The target is toxin RelE1 from Caulobacter vibrioides: MTFTVLVSVRAKRDFNRLIVWLVERDPRAAARLGPLLEAALDSLTEAPSRGRSVGPTTREISIPFGQSAYVIRYRLLGSSVHVTRIWHGLEQR

The starting binder is an antibody Fv: VH: QVQLVQSGAEVKKPGASVKVSCKASGYTFTNDLINWVRQATGQGLEWMGWILPKSGYTGYAQKFQGRVTMTRNTSISTAYMELSSLRSEDTAVYYCARIPLTEYRFPLGYWGQGTTVTVSS VL: QSVLTQPPSVSAAPGQKVTISCSGSSSSLGLTFISWYQQLPGTAPKLLIYDDDERPSGIPDRFSGSKSGTSATLGITGLQTGDEADYYCGTLGVSDIARMVFGGGTKLTVL

Folding the sequences together gives this model.
Amino acid sequence: MTFTVLVSVRAKRDFNRLIVWLVERDPRAAARLGPLLEAALDSLTEAPSRGRSVGPTTREISIPFGQSAYVIRYRLLGSSVHVTRIWHGLEQR
Amino acid sequence: QVQLVQSGAEVKKPGASVKVSCKASGYTFTNDLINWVRQATGQGLEWMGWILPKSGYTGYAQKFQGRVTMTRNTSISTAYMELSSLRSEDTAVYYCARIPLTEYRFPLGYWGQGTTVTVSS
Amino acid sequence: QSVLTQPPSVSAAPGQKVTISCSGSSSSLGLTFISWYQQLPGTAPKLLIYDDDERPSGIPDRFSGSKSGTSATLGITGLQTGDEADYYCGTLGVSDIARMVFGGGTKLTVL
């Protein structure tokens, strides 16, 4: 079963914020983040139920990155995945 | 009024280098990416790279790796792009453009007037 | 590597409406915002639209943007002869460090 993945405006701003933080501190890590998140979003087209449940329709996946992780939060509604937020694991959410 | 003012036109021979300057005013120079984009006559926009003036960090398009060097002098709010080993296909208008990082947005909102570089034998 | 595809040209009469498309091929385009640039003959590009559909101050509301999935559209209504220009879409590239990716450009002719 294939799901449609939709990325919210807020999640797009989250991605920009995460890239800016890395560009200022570690440009090589910034170059690695984009492809990693793209692969994670592609995985949600196939297996969105693998995410940890954090609410009635809300799930999270954690993507390892060095000694920490990035977190994608999404809602699973029918055959649609709605990405709502993206965080670095150390951010307050 | 953000303003980016570039150095004047250059004529170069193949194998030479060119260094284009981009002087910024009207904003805090150190905190925003300066991008370099070129355009050959009748062609589209070609991204070359960026510099973050605060750190001096750069990111270059792979096509220009080894030939391009982007630098800055923060005391005079000026960015530089140097392209070496010039060839005729490097003939283009070279633009600097600003991305404000403090807004977490990546549009090229402010552009310099362009610098024409002509490479001819 | 992300690629943005635009039609090479469009045309319409003064007063009419035209749309210019910009399409990508990957989920990475869904992660980023599209911007649109107008380049009048002999001038630097100018930002028309950012964040998919927002207009900078000074851009008239007859210019509009929209995006659905990996496809974006610039709309221009009430065409004027002064709108004759090249139009480019652009986005943050996902596979390179903060790289800007541009479409090939669309020449608008106002007949």

The site is mostly helical. Target F15, I19, V20, V23, L37 and L41 offer a hydrophobic surface, with the strand residue V7 alongside. Around it lie the basic K12, R13 and R17 and the acidic E24, E38 and D42. At the start, VH sits mainly over the target's N16 to P27 stretch, while VL covers the region around K12 and F15 and the helix running from A30 to D42.

Binder residues carry a VH or VL label and are numbered sequentially along each chain. Every structure and outcome here is a computational prediction, and none comes from an assay. Each step makes replacements in the parent, meaning the best design so far, and is compared with it.

## Step 1: VH Y104G and VL V94T

With VH Y104G and VL V94T, predicted binding is essentially unchanged, and the parent stays. In CDR-H3, VH Y104 lies against target N16, R17 and V20. Glycine gives up that packing but keeps the backbone hydrogen bond to N16, which suggests that the ring is dispensable. In CDR-L3, threonine is nearly the shape of valine and meets the same target residues, F15 and G34.

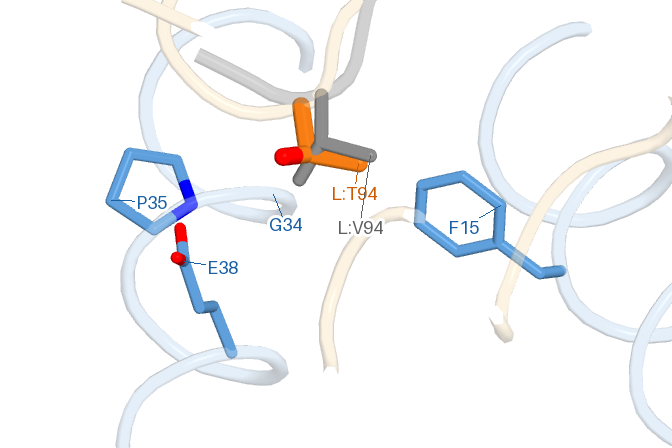
VL V94T beside target F15, G34, P35 and E38, with the old side chain gray, the new one orange and the target's residues blue. The close-ups each come from a single predicted structure, whose polar contacts are dashed; some don't hold up in repeat predictions, and the text doesn't count them.

## Step 2: VL L31F and D52Q

The design carrying VL L31F and D52Q ranks far worse and is dropped. In the parent, VL L31 of CDR-L1 rests against target F15 and L41, and VL D52 of CDR-L2 forms a salt bridge with target K12. The variant cannot be placed reliably on the target, so there are no new contacts to read. A ring may be too bulky for the leucine's place, and glutamine has no charge to offer the lysine, but either could be responsible.

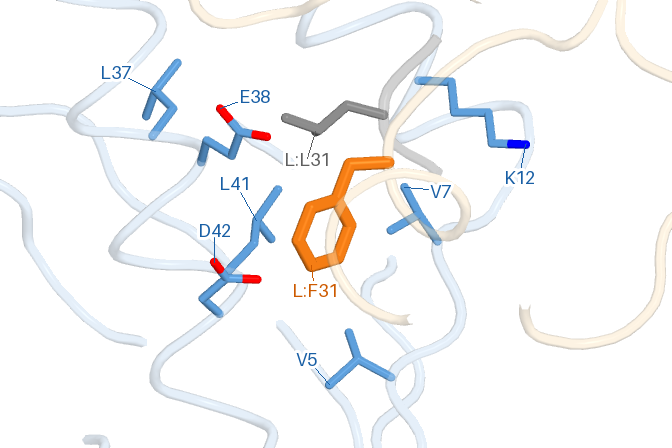
VL L31F with target residues including V7, K12, L37 and L41.

## Step 3: VH F106Q

VH F106Q alone probably reduces predicted binding, so it is not kept. This CDR-H3 phenylalanine covers target N16 and V20, whereas glutamine finds no lasting partner. Neighbouring contacts shift too, with VH W50 leaving target V23 and P27. The likely reading is that a flexible, polar side chain is a poor substitute for a ring over a hydrophobic helix face.

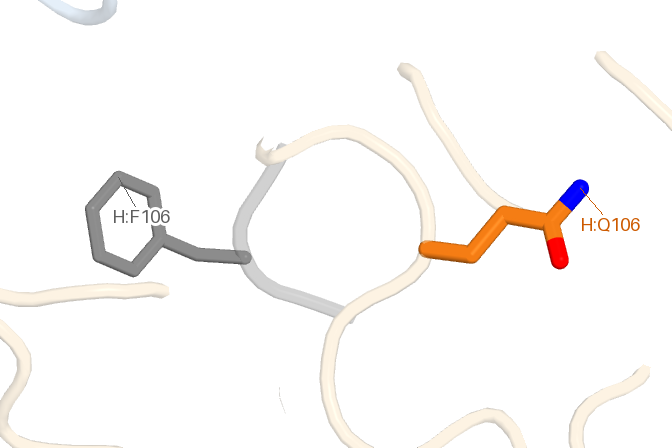
VH F106Q, with the old binder superimposed on the new pose and no target residue near enough to draw.

## Step 4: VH Y57S and VL I97F

Combining VH Y57S with VL I97F greatly reduces predicted binding, and the parent stands. VH Y57 in CDR-H2 spans target E24, R25 and P27, contacts that the short serine loses. In CDR-L3, VL I97 touches target A30 and A31, while phenylalanine lies on I19, V20 and V23 instead. VH L101 also loses target V20, so the new ring may be competing for that surface. Its effect cannot be separated from the loss of the tyrosine.

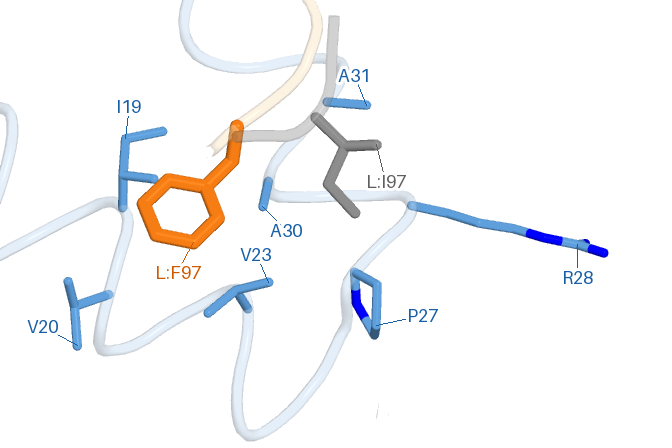
VL I97F with target residues including I19, V20, V23, A30 and A31.

## Step 5: VH Y57D and Y104G

The pair VH Y57D and Y104G probably ranks worse and is set aside. Of the target residues under VH Y57, aspartate retains only P27, and the glycine now merely grazes target N16. VH W50 and L52 lose their packing as well. Since the glycine is tolerated in step 1, suspicion falls on the aspartate, which removes a ring and brings negative charge toward target E24.

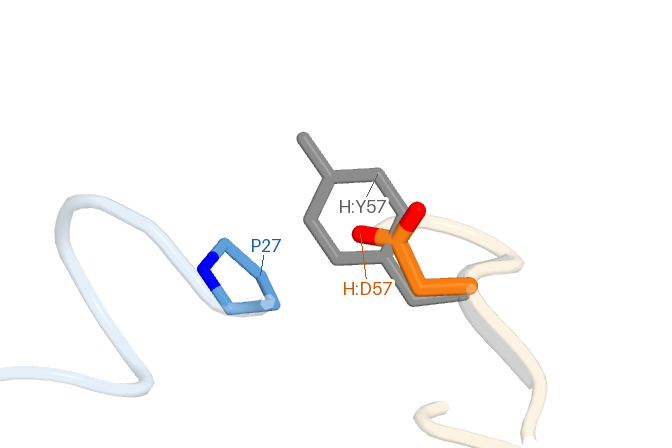
VH Y57D beside target P27, with the old binder superimposed on the new pose.

## Step 6: VL L31N and V94I

Predicted binding is sharply reduced by VL L31N with V94I, and neither is carried forward. The asparagine touches target V7 in place of the leucine's F15 and L41. The isoleucine meets target E38, where valine covers F15 and G34. Both positions thus let go of target F15, a plausible cause of the drop, though neither replacement is tested alone.

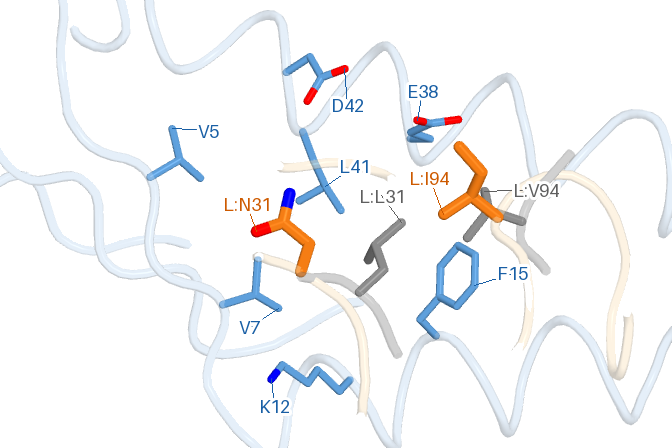
VL L31N and V94I with target residues including V7, F15, E38 and L41.

## Step 7: VH Y104N

VH Y104N ranks better and becomes the parent. Asparagine preserves the backbone hydrogen bond to target N16 and the packing against N16 and R17, but no longer reaches V20. The salt bridge from VL D51 to target R13 also disappears. A compact amide may suit these polar neighbours better than a large ring, but the contacts alone do not explain the gain.

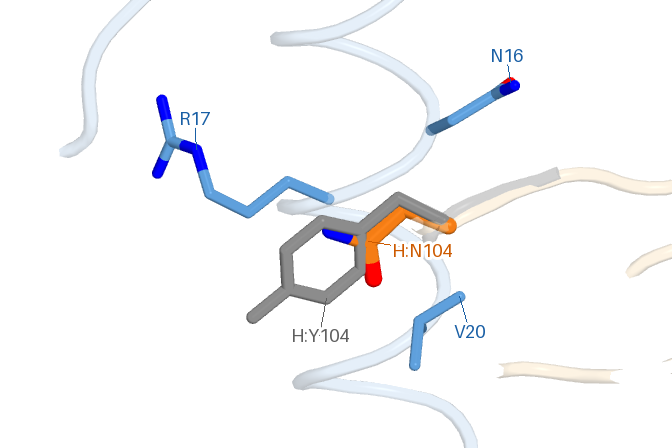
VH Y104N beside target N16, R17 and V20.

## Step 8: VL S27N

VL S27N leaves predicted binding about the same, so serine stays. This CDR-L1 serine hydrogen-bonds to target D42, while asparagine only brushes D42 and T45. Elsewhere, VH L33 gains contact with target V23, and VL L31 with target V7. Either the hydrogen bond is worth little, as is common near solvent, or the added packing offsets its loss.

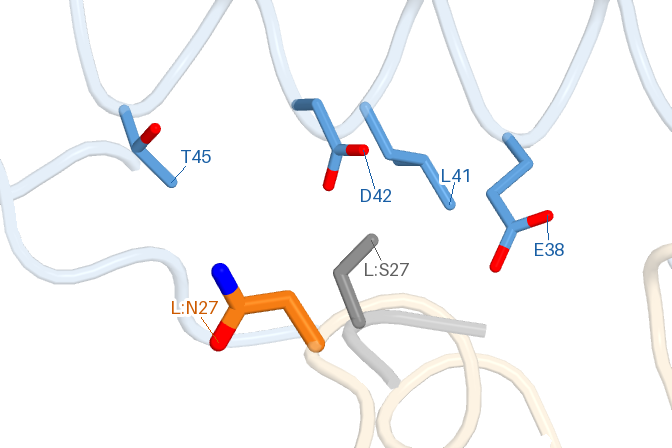
VL S27N near target E38, L41, D42 and T45.

## Step 9: VL V94T and D96G

Together, VL V94T and D96G rank worse and are discarded. The valine's contact with target F15 gives way to a threonine that hydrogen-bonds to N16 and lies against V20, while VH N104 loses its hold on target N16 and R17. VL D96 only skims target A31, and glycine has no stable contact. Because threonine keeps the valine's contacts in step 1, the glycine may be loosening CDR-L3, although the VH background also differs.

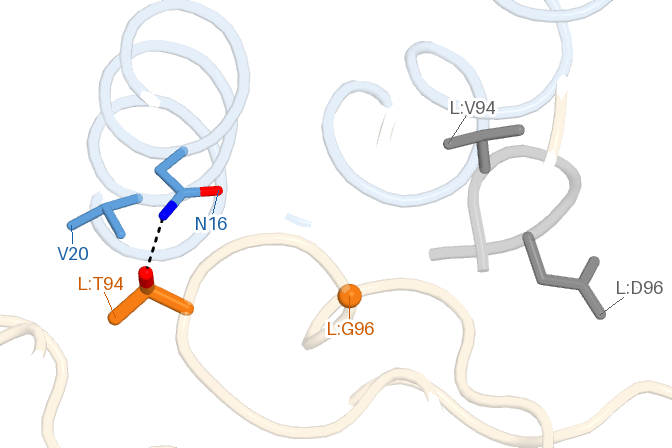
VL V94T and D96G with target N16 and V20, the old binder overlaid on the new pose.

## Step 10: VH K54Y and VL S26N

VH K54Y with VL S26N ranks level with the parent, which is retained. In that parent, VH K54 of CDR-H2 forms a salt bridge with target E24, and VL S26 hydrogen-bonds to target E38. The tyrosine makes no persistent contact, and the asparagine just reaches target V5 and T45. VL S27 takes up a hydrogen bond to target E38, so neighbouring serines seem able to cover for each other.

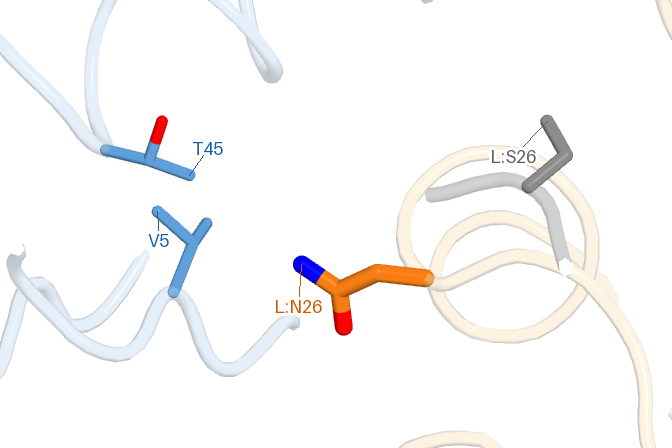
VL S26N near target V5 and T45, with the old binder overlaid on the new pose.

## Step 11: VH Y57D, VL T32I and VL I97V

Introducing VH Y57D, VL T32I and VL I97V reduces predicted binding by a wide margin, and the parent stays. Aspartate again holds only target P27, and VH W50 and L52 again lose their packing. VL T32 sits against target F15, which isoleucine scarcely touches. At VL position 97, the smaller valine trades target P27 for A30 and keeps A31. The recurring CDR-H2 losses point to the missing tyrosine, but the VL replacements may add to the cost.

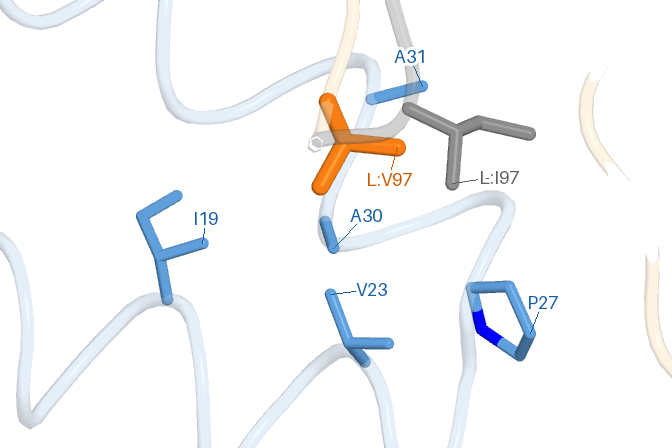
VL I97V with target I19, V23, P27, A30 and A31.

## Step 12: VH K54Y, VH Y57W and VL I97F

The combination of VH K54Y, VH Y57W and VL I97F ranks worse and is not adopted. The lysine's salt bridge to target E24 goes, and tryptophan keeps target R25 and P27 but not E24. Phenylalanine leaves target P27 and spreads over I19, V23, A30 and A31, while VH W50 and L52 lose their packing. As VH K54Y is tolerated in step 10, crowding by one or both of the other new rings is the likelier explanation.

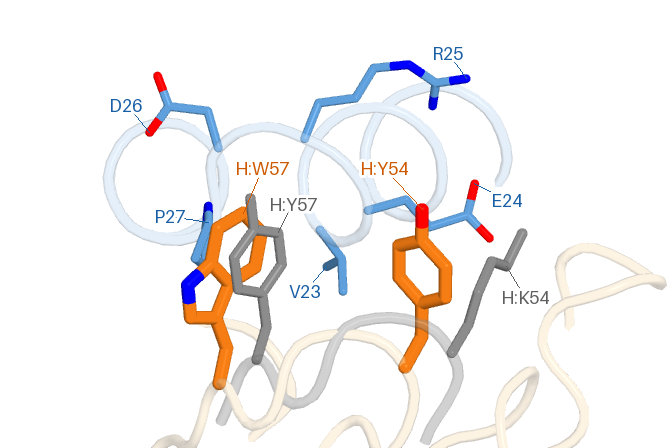
VH Y57W and K54Y beside target V23, E24, R25, D26 and P27.

## Step 13: VH N31D and VL A98V

Predicted binding is improved with VH N31D and VL A98V, and both pass into the parent. In CDR-L3, alanine hardly reaches target I19 and V23, whereas valine settles against both and against A30. Some packing is lost elsewhere, including that of VH Y57 with target E24. VH position 31, in CDR-H1, has no consistent contact before or after. The valine's hydrophobic fit is the visible explanation, though an indirect contribution from the aspartate remains possible.

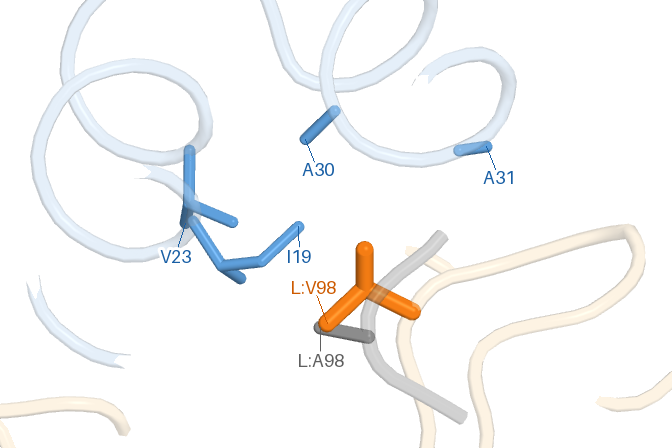
VL A98V with target I19, V23, A30 and A31.

## Step 14: VH L52Y, VH P100D and VL G30I

With VH L52Y, VH P100D and VL G30I, the design ranks slightly better and becomes the parent. The CDR-L1 glycine is only in glancing contact with target V7 and K12, while isoleucine lays a hydrophobic side chain against V7 and L41. Nearby, VL S27 and S28 gain hydrogen bonds to target E38, the latter a backbone bond. VH Y52 meets target E24 as the leucine does, and VH position 100 has no regular contact as either residue. The added CDR-L1 contacts may account for the small gain, but no replacement is isolated.

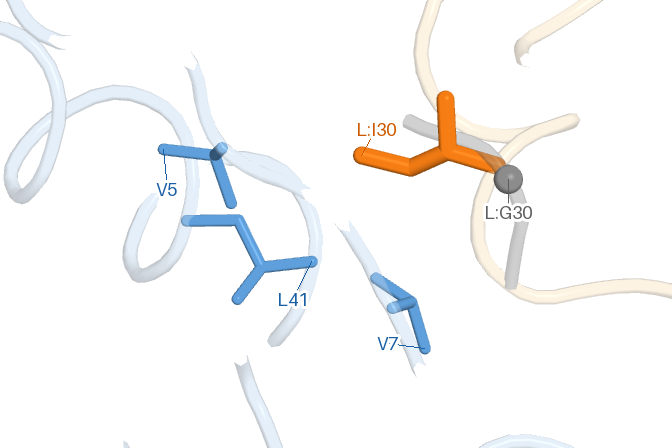
VL G30I beside target V5, V7 and L41.

## The resulting design

The best design overall is the one from step 14: VH: QVQLVQSGAEVKKPGASVKVSCKASGYTFTDDLINWVRQATGQGLEWMGWIYPKSGYTGYAQKFQGRVTMTRNTSISTAYMELSSLRSEDTAVYYCARIDLTENRFPLGYWGQGTTVTVSS VL: QSVLTQPPSVSAAPGQKVTISCSGSSSSLILTFISWYQQLPGTAPKLLIYDDDERPSGIPDRFSGSKSGTSATLGITGLQTGDEADYYCGTLGVSDIVRMVFGGGTKLTVL

It carries VH N31D, L52Y, P100D and Y104N with VL G30I and A98V. It ranks far better than the start, and its interface is predicted with confidence.

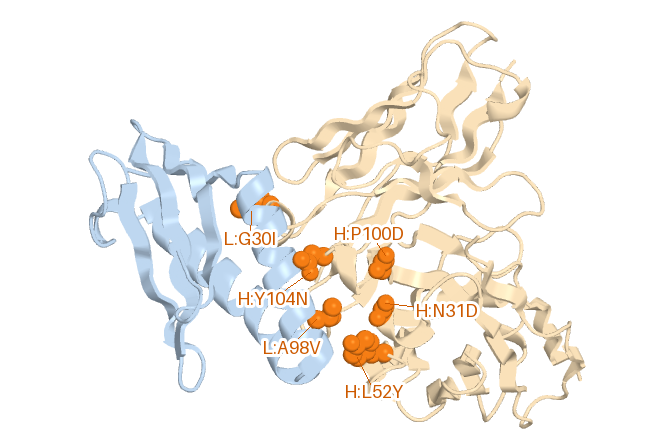
The whole final complex, with the target pale blue, the binder pale orange and the side chains that differ from the start as orange spheres.

## What this target wants

The predictions favor medium-sized, largely aliphatic side chains from VL on the hydrophobic surface. VL L31, T32 and V94 surround target F15, VL I30 reaches target V7 and L41, and VL V98 fits against target I19, V23 and A30. On the VH side they favor keeping aromatic rings: VH W50 and Y57 around target P27, and probably VH F106 over target N16, I19 and V20. At VH position 104, asparagine is preferred to tyrosine, with the backbone hydrogen bond to target N16 intact.

Polar contacts from VL S26, VL S27 and VH K54 appear exchangeable. The salt bridge from VL D52 to target K12 persists in the best design, though its own worth is untested.

The replacements to avoid are those that remove VH Y57 or VL L31, put phenylalanine at VL position 97, or put glycine at VL position 96, bearing in mind that each is seen only in combination. Predicted binding fares better in designs where a glycine or alanine already facing hydrophobic surface grows into a branched aliphatic residue, while the packing around target F15 and P27 is preserved.